The target is a gamma-glutamylcyclotransferase family protein.

Target sequence: MTTLFTYGTLKRGFQNHHRIFGGYDIKITPAWTYGKLYDLGYFPALTEGNNKVYGELIEFDNPEILNRVDYLEGFKGKNHPHNYYERRMVDVFVGDDTVTAWAYFLNKSKIIESDGELITSGVW

Starting minibinder: MSRRERRRRKRREIEPFLFAAQQVLALLALAEADMRSSDEEIAAIAAQLKRELEALGEEFRRRKRQL

A model of the two together, with the target as the first chain:
């Protein structure tokens, strides 16, 4: 089983959700994590931080789904020099429960270079 | 700011728009490879690509006017 936290275009009702997850067996639960959420225009970005960032926890068994998300997010392997996002495990909160899930992070240099704006509400 | 530094700044400011376009191309490639994709799904992705590229062009023109 694979668990993914999404905070942007992969959320239900957003442009990439169906195209990545459509036709696959998944479970979706509202969730949040600690971090900082930035608006880059067409998509958001997550960094380390102490703000609440709200999104969805997506659970699935098929390993092809994570490969599809990695391809979409430009993640080519841990510490790959051409990664756009970096994927890592974080604590995600679902009600009173805490689970560990994958999340995609953008480093601060890309946010600064892209004039990213902090979303204090934690909701993109 | 030097001429080279100004060119680098302009390239960095359009990088998110270029990545957004790359994401739509990635979606199309996945749909073409996906044995379960229907003609309707592929057509919907193509329509999304058109809209995303039009929106990207509009945003690029808007940001160019600010520079």
């Amino acid at each position: 089983m694979t668990t993914l936290f999404t905070y942007g275009t992969l959320k239900r009702g957003f442009q990439n959700h169906h195209r990545i997850f459509g036709g696959y067996d998944i479970k979706i639960t509202p969730a949040w994590t600690y971090g900082k959420l930035y608006d880059l225009g067409y998509f958001p970005a997550l960094t380390e931080g102490n703000n609440k960032v709200y999104g969805e926890l997506i659970e699935f068994d098929n390993p092809e789904i994570l490969n599809r998300v990695d391809y979409l997010e430009g993640f080519k392997g841990k510490n790959h020099p051409h990664n756009y996002y970096e994927r890592r495990m974080v604590d995600v909160f679902v009600g009173d429960d805490t689970v560990t899930a994958w999340a995609y992070f953008l480093n601060k240099s890309k946010i600064i270079e892209s004039d990213g704006e902090l979303i204090t509400s934690g909701v993109w | 700011m030097s001429r080279r530094e100004r060119r680098r700044r302009k390239r960095r400011e359009i990088e998110p728009f270029l990545f957004a376009a790359q994401q739509v191309l990635a979606l199309l490639a996945l749909a073409e490879a996906d044995m379960r994709s229907s003609d309707e799904e592929i057509a919907a992705i193509a329509a999304q690509l058109k809209r995303e590229l039009e929106a990207l062009g509009e945003e690029f023109r808007r940001r160019k006017r600010q520079l």

All structures and binding effects described here were inferred by computation, not observed in experiments.

## Trial 1: A44G

A44G, in the binder's second helix, made no appreciable difference to the prediction and was not kept. The alanine had only grazed target R19, and glycine held no lasting contact, so the missing methyl group probably contributed little.

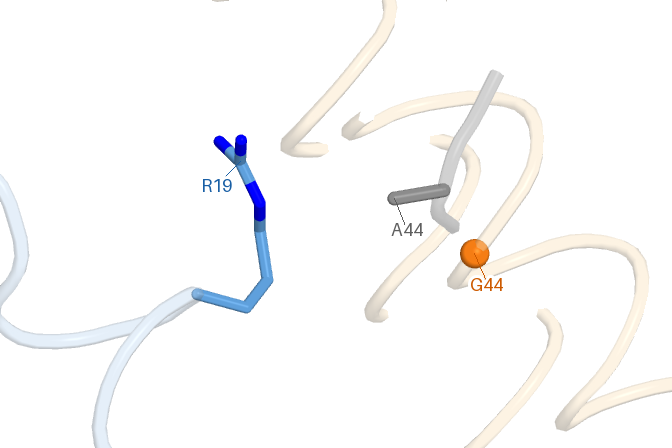
A44G beside target R19, with the old side chain in gray, the new one in orange and the target in blue. Here and below, any dashes link polar atoms that lie close in one sampled model; only those that persist from model to model count as bonds in the text.

## Trial 2: A26W

With A26W, in the first helix, the binder came out behind in the prediction. Alanine had rested against target Y71, whereas the tryptophan variant could not be placed reliably. The large indole may not have fitted a space that suited a methyl group. The starting sequence remained the working design.

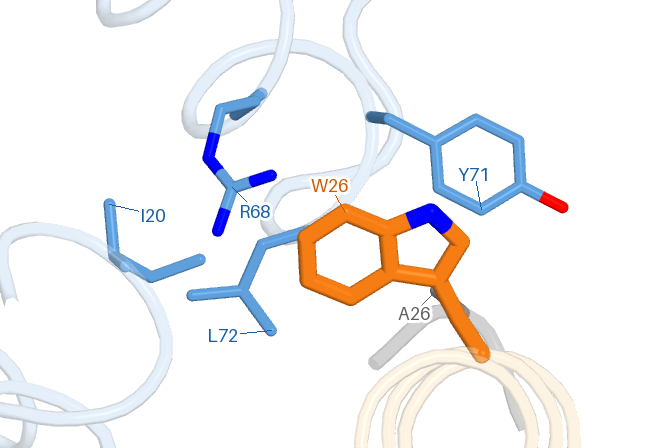
A26W with target I20, R68, Y71 and L72.

## Trial 3: F19M and D34W

Combining F19M in the first helix with D34W in the loop made binding less likely, by the model, and both were dropped. F19 had nestled against target F43, E73, Y84 and Y85, while D34 had formed a salt bridge with target R68. The variant's position was uncertain. Losing the aromatic ring, losing the charge pair or both could have been responsible.

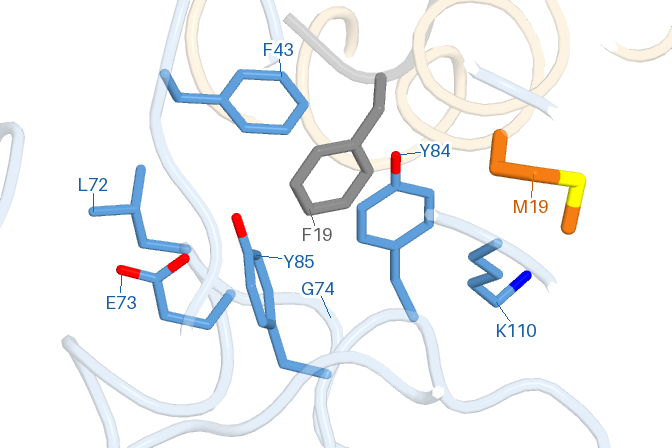
F19M, overlaid on the earlier design's pose, near target F43, E73, Y84 and Y85.

## Trial 4: Q23F

The first-helix replacement Q23F fell behind in the prediction and was discarded. Glutamine had lain against target L72, hydrogen bonding to its backbone and to target E73. No dependable binding arrangement emerged with phenylalanine, plausibly because its ring added bulk and could make neither hydrogen bond.

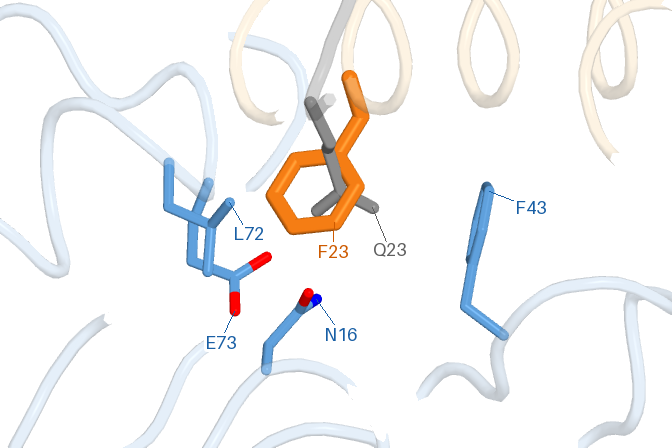
Q23F, overlaid on the earlier design's pose, with target N16, F43, L72 and E73.

## Trial 5: A55H

By the model, A55H in the second helix left binding about as likely as before, so the working design stood. Alanine had touched target Y42 and hydrogen bonded to it through the binder's backbone. Histidine kept the packing without that bond, suggesting that the bond was dispensable.

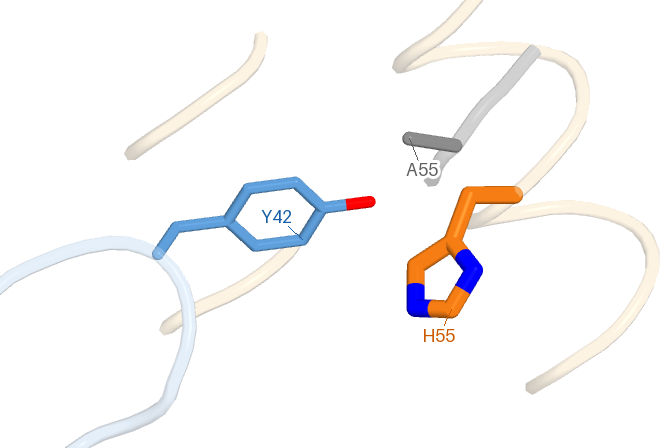
A55H next to target Y42.

## Trial 6: A55E

A55E, at the same position, came out ahead in the prediction and entered the working design. Glutamate gave up the packing and hydrogen bond with target Y42, but the surrounding contacts shifted. Binder P16 now met Y42, and binder E52 formed a salt bridge with target R19. An unfavorable approach of like charges, binder E13 and target D115, disappeared, as did the packing of binder E15 on target Y84 and binder I45 on R19. The benefit was probably indirect.

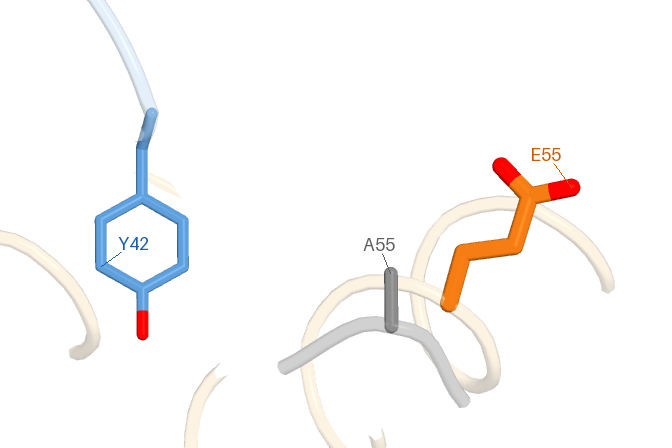
A55E next to target Y42.

## Trial 7: L30E

L30E, in the first helix, made the binder far less likely to bind, by the model, and was rejected. Leucine had packed against target R68 and Y71, and the glutamate variant had no trustworthy pose. Although an acid might seem a natural partner for R68, this spot apparently needed a nonpolar surface against the arginine's carbon chain and the tyrosine ring.

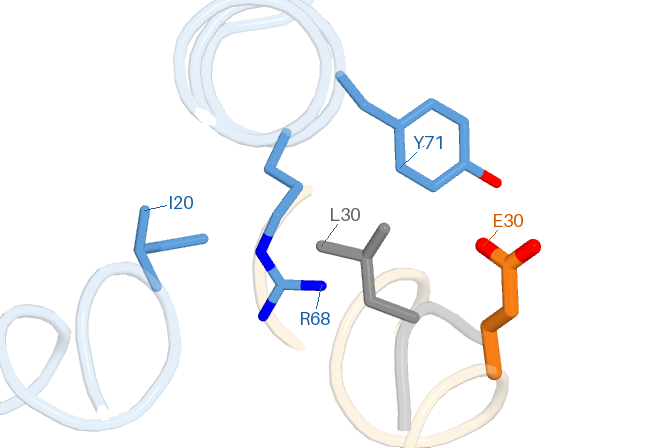
L30E, overlaid on the earlier design's pose, with target I20, R68 and Y71.

## Trial 8: F19I and L30V

Together, the first-helix replacements F19I and L30V landed far behind in the prediction, and neither was retained. F19 had filled the patch around target F43, Y84 and Y85, and L30 had covered target R68 and Y71. The variant could not be positioned with confidence. Both new residues were hydrophobic, but smaller and beta-branched, so they may have packed poorly or weakened the helix. Their separate effects were unresolved.

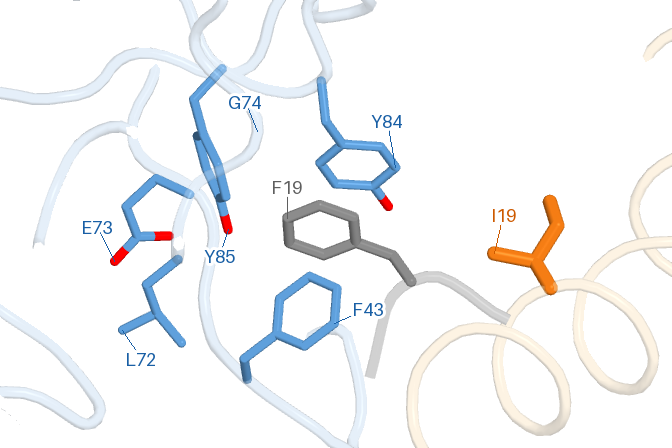
F19I, overlaid on the earlier design's pose, near target F43, E73, Y84 and Y85.

## Trial 9: R12K and M35P

The model rated binding more likely with R12K in the first helix and M35P in the loop, and both were carried forward. R12 had been making a salt bridge with target D115, which lysine did not keep. Neither residue at position 35 engaged the target steadily. Neighboring binder R36, however, gained a hydrogen bond to the backbone of target G23 and packing on Y24, despite approaching the positive target R68. Proline may have shaped the loop favorably, though it was not tested alone.

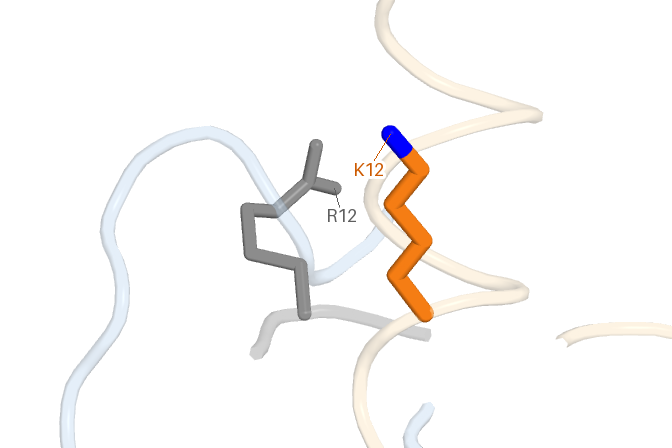
R12K, with the old binder overlaid on the new pose and no target residue near enough to draw.

## Trial 10: E13D and L30E

Pairing E13D with L30E, both in the first helix, put the binder far behind in the prediction, and the working design was unchanged. E13 had no persistent target contact by then, while L30 still lay against target R68 and Y71. No reliable pose was found. Since L30E alone had caused a similarly large setback, it was the likely cause.

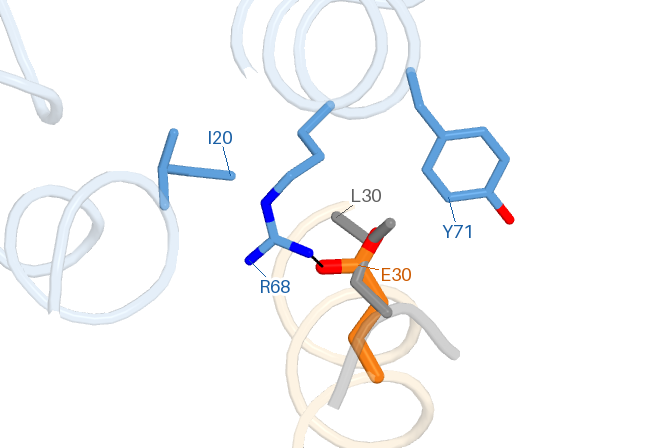
L30E with target I20, R68 and Y71.

## Trial 11: R6Q and D34R

R6Q in the first helix and D34R in the loop finished about level with the working design in the prediction and were set aside. Position 6 held no steady contact either way. Position 34 traded its salt bridge with target R68 for a like-charge approach, while hydrogen bonding to the backbone of target G22 and packing on Y24. Binder R36 lost its similar contacts, so one arginine seemed to stand in for the other.

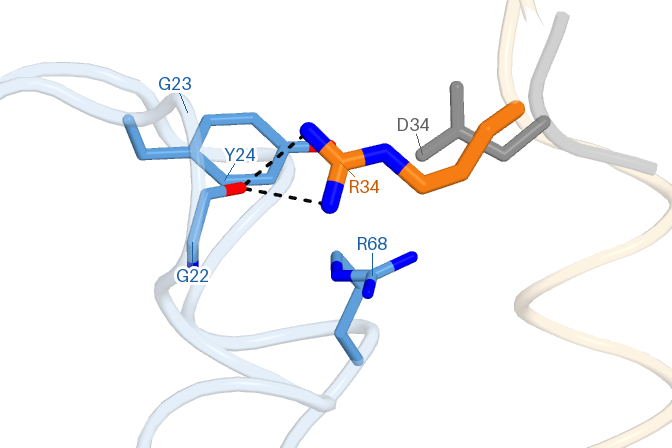
D34R with target G22, G23, Y24 and R68.

## Trial 12: F19L and A44R

Binding was much less likely, by the model, with F19L in the first helix and A44R in the second, and both were abandoned. F19 had occupied the target's aromatic patch, and A44 had just brushed target R19. The variant's placement was unreliable. Leucine may have matched the patch less well than a flat ring, but the new arginine could also have been repelled by target R19.

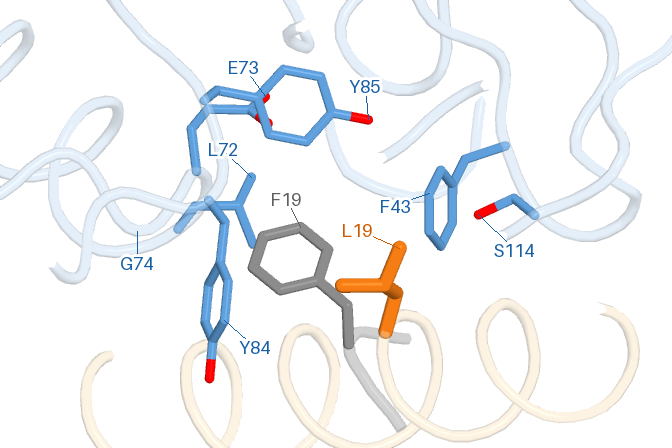
F19L near target F43, E73, Y84 and Y85.

## Trial 13: E15D

E15D, in the first helix, moved ahead in the prediction and joined the working design. Glutamate had made only glancing contact with target Y84 and K110, and the shorter aspartate grazed Y84 alone. Elsewhere, binder R63 began packing on target G41 and hydrogen bonding to its backbone. A small shift in seating may have helped, since the contacts at position 15 did not explain the gain.

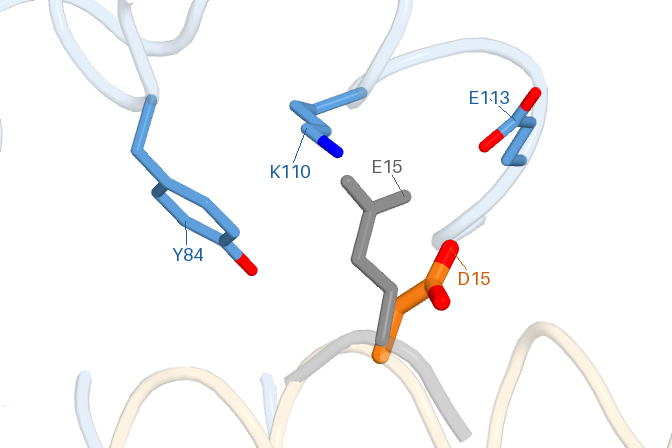
E15D with target Y84, K110 and E113.

## Trial 14: S37I and K64L

With S37I in the loop and K64L in the second helix, the binder was more likely to bind, by the model, and both replacements were adopted. Each exchanged a polar side chain for a hydrophobic one, but neither position touched the target consistently before or after. The contacts did not account for the result, and neither replacement could be credited alone.

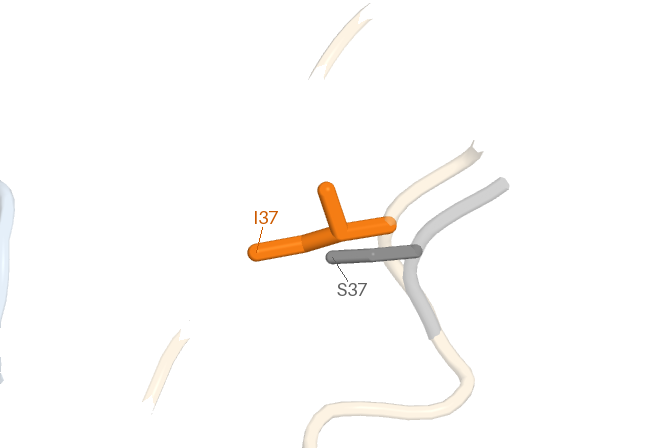
S37I, with no target residue near enough to draw.

## Trial 15: R8V

The prediction was essentially unchanged by R8V, early in the first helix, and it was not taken up. Neither arginine nor valine had a stable target contact, which probably explained why the positive charge could be removed without consequence.

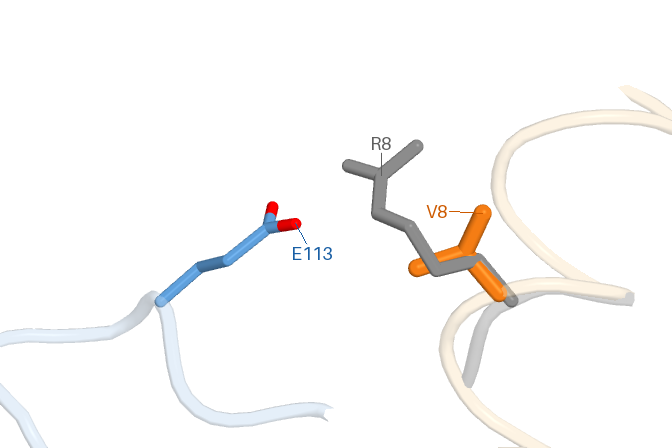
R8V with target E113.

## Trial 16: R63E

R63E, late in the second helix, came out behind in the prediction, so arginine stayed. Arginine had been packing on target Y42. Glutamate hydrogen bonded to that tyrosine instead, and binder R36 picked up a hydrogen bond to the backbone of target G23. These bonds apparently did not compensate for losing the long, positive side chain against the ring.

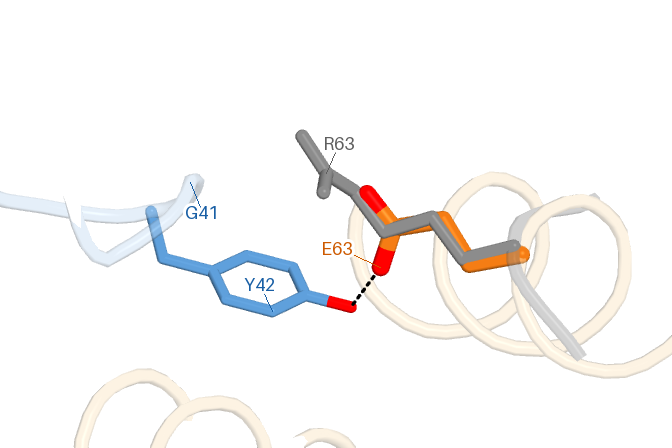
R63E with target G41 and Y42.

## Trial 17: P16N and L49T

By the model, P16N in the first helix with L49T in the second left the likelihood of binding about the same, and the pair was not kept. Proline had packed on target L40, Y42 and F43, whereas asparagine reached only Y42. Threonine lost leucine's faint contact with target R19. Gains elsewhere may have offset this: binder D15 formed a salt bridge with target K110, binder L27 met target I20, and binder R36 hydrogen bonded to the backbone of target G23.

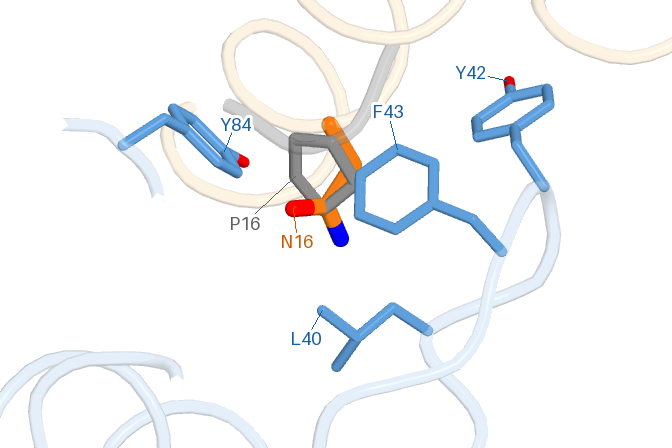
P16N with target L40, Y42, F43 and Y84.

## The final design and the target's preferences

The best design was the working design from trial 14, carrying R12K, E15D, M35P, S37I, A55E and K64L. It came out far ahead of the start in the prediction, with a confidently modelled interface.

Final sequence: MSRRERRRRKRKEIDPFLFAAQQVLALLALAEADPRISDEEIAAIAAQLKRELEELGEEFRRRLRQL

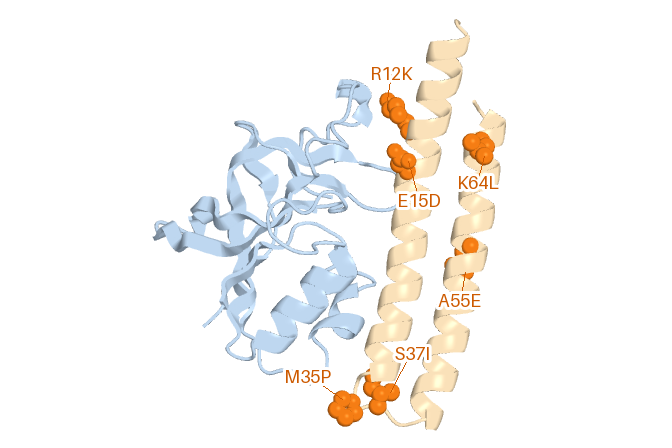
The final complex, with the target in pale blue, the binder in pale orange and the side chains changed from the start as orange spheres.

The predictions favored preserving the first helix's binding face. That meant a nonpolar leucine at binder position 30 against target R68 and Y71, a small residue at 26 beside Y71, and a hydrogen-bonding glutamine at 23 for target L72 and E73. They also appeared to favor phenylalanine at 19 against target F43, Y84 and Y85, although it was never replaced alone.

Around that core, binder P16, F17, A20, L56, E59 and R63 surrounded target Y42, and binder L27 packed on target R19 and L72. Modelled salt bridges joined binder K12, D34 and E52 to target E117, R68 and R19, respectively, though the one from D34 seemed dispensable. Binder R36 reached target Y24 and the G22 backbone.

The predicted gains came from positions with light or peripheral contact, or none. The model favored exploring there while avoiding glutamate at binder positions 30 and 63, bulky aromatics at 23 and 26 and, less certainly, aliphatic substitutes for F19.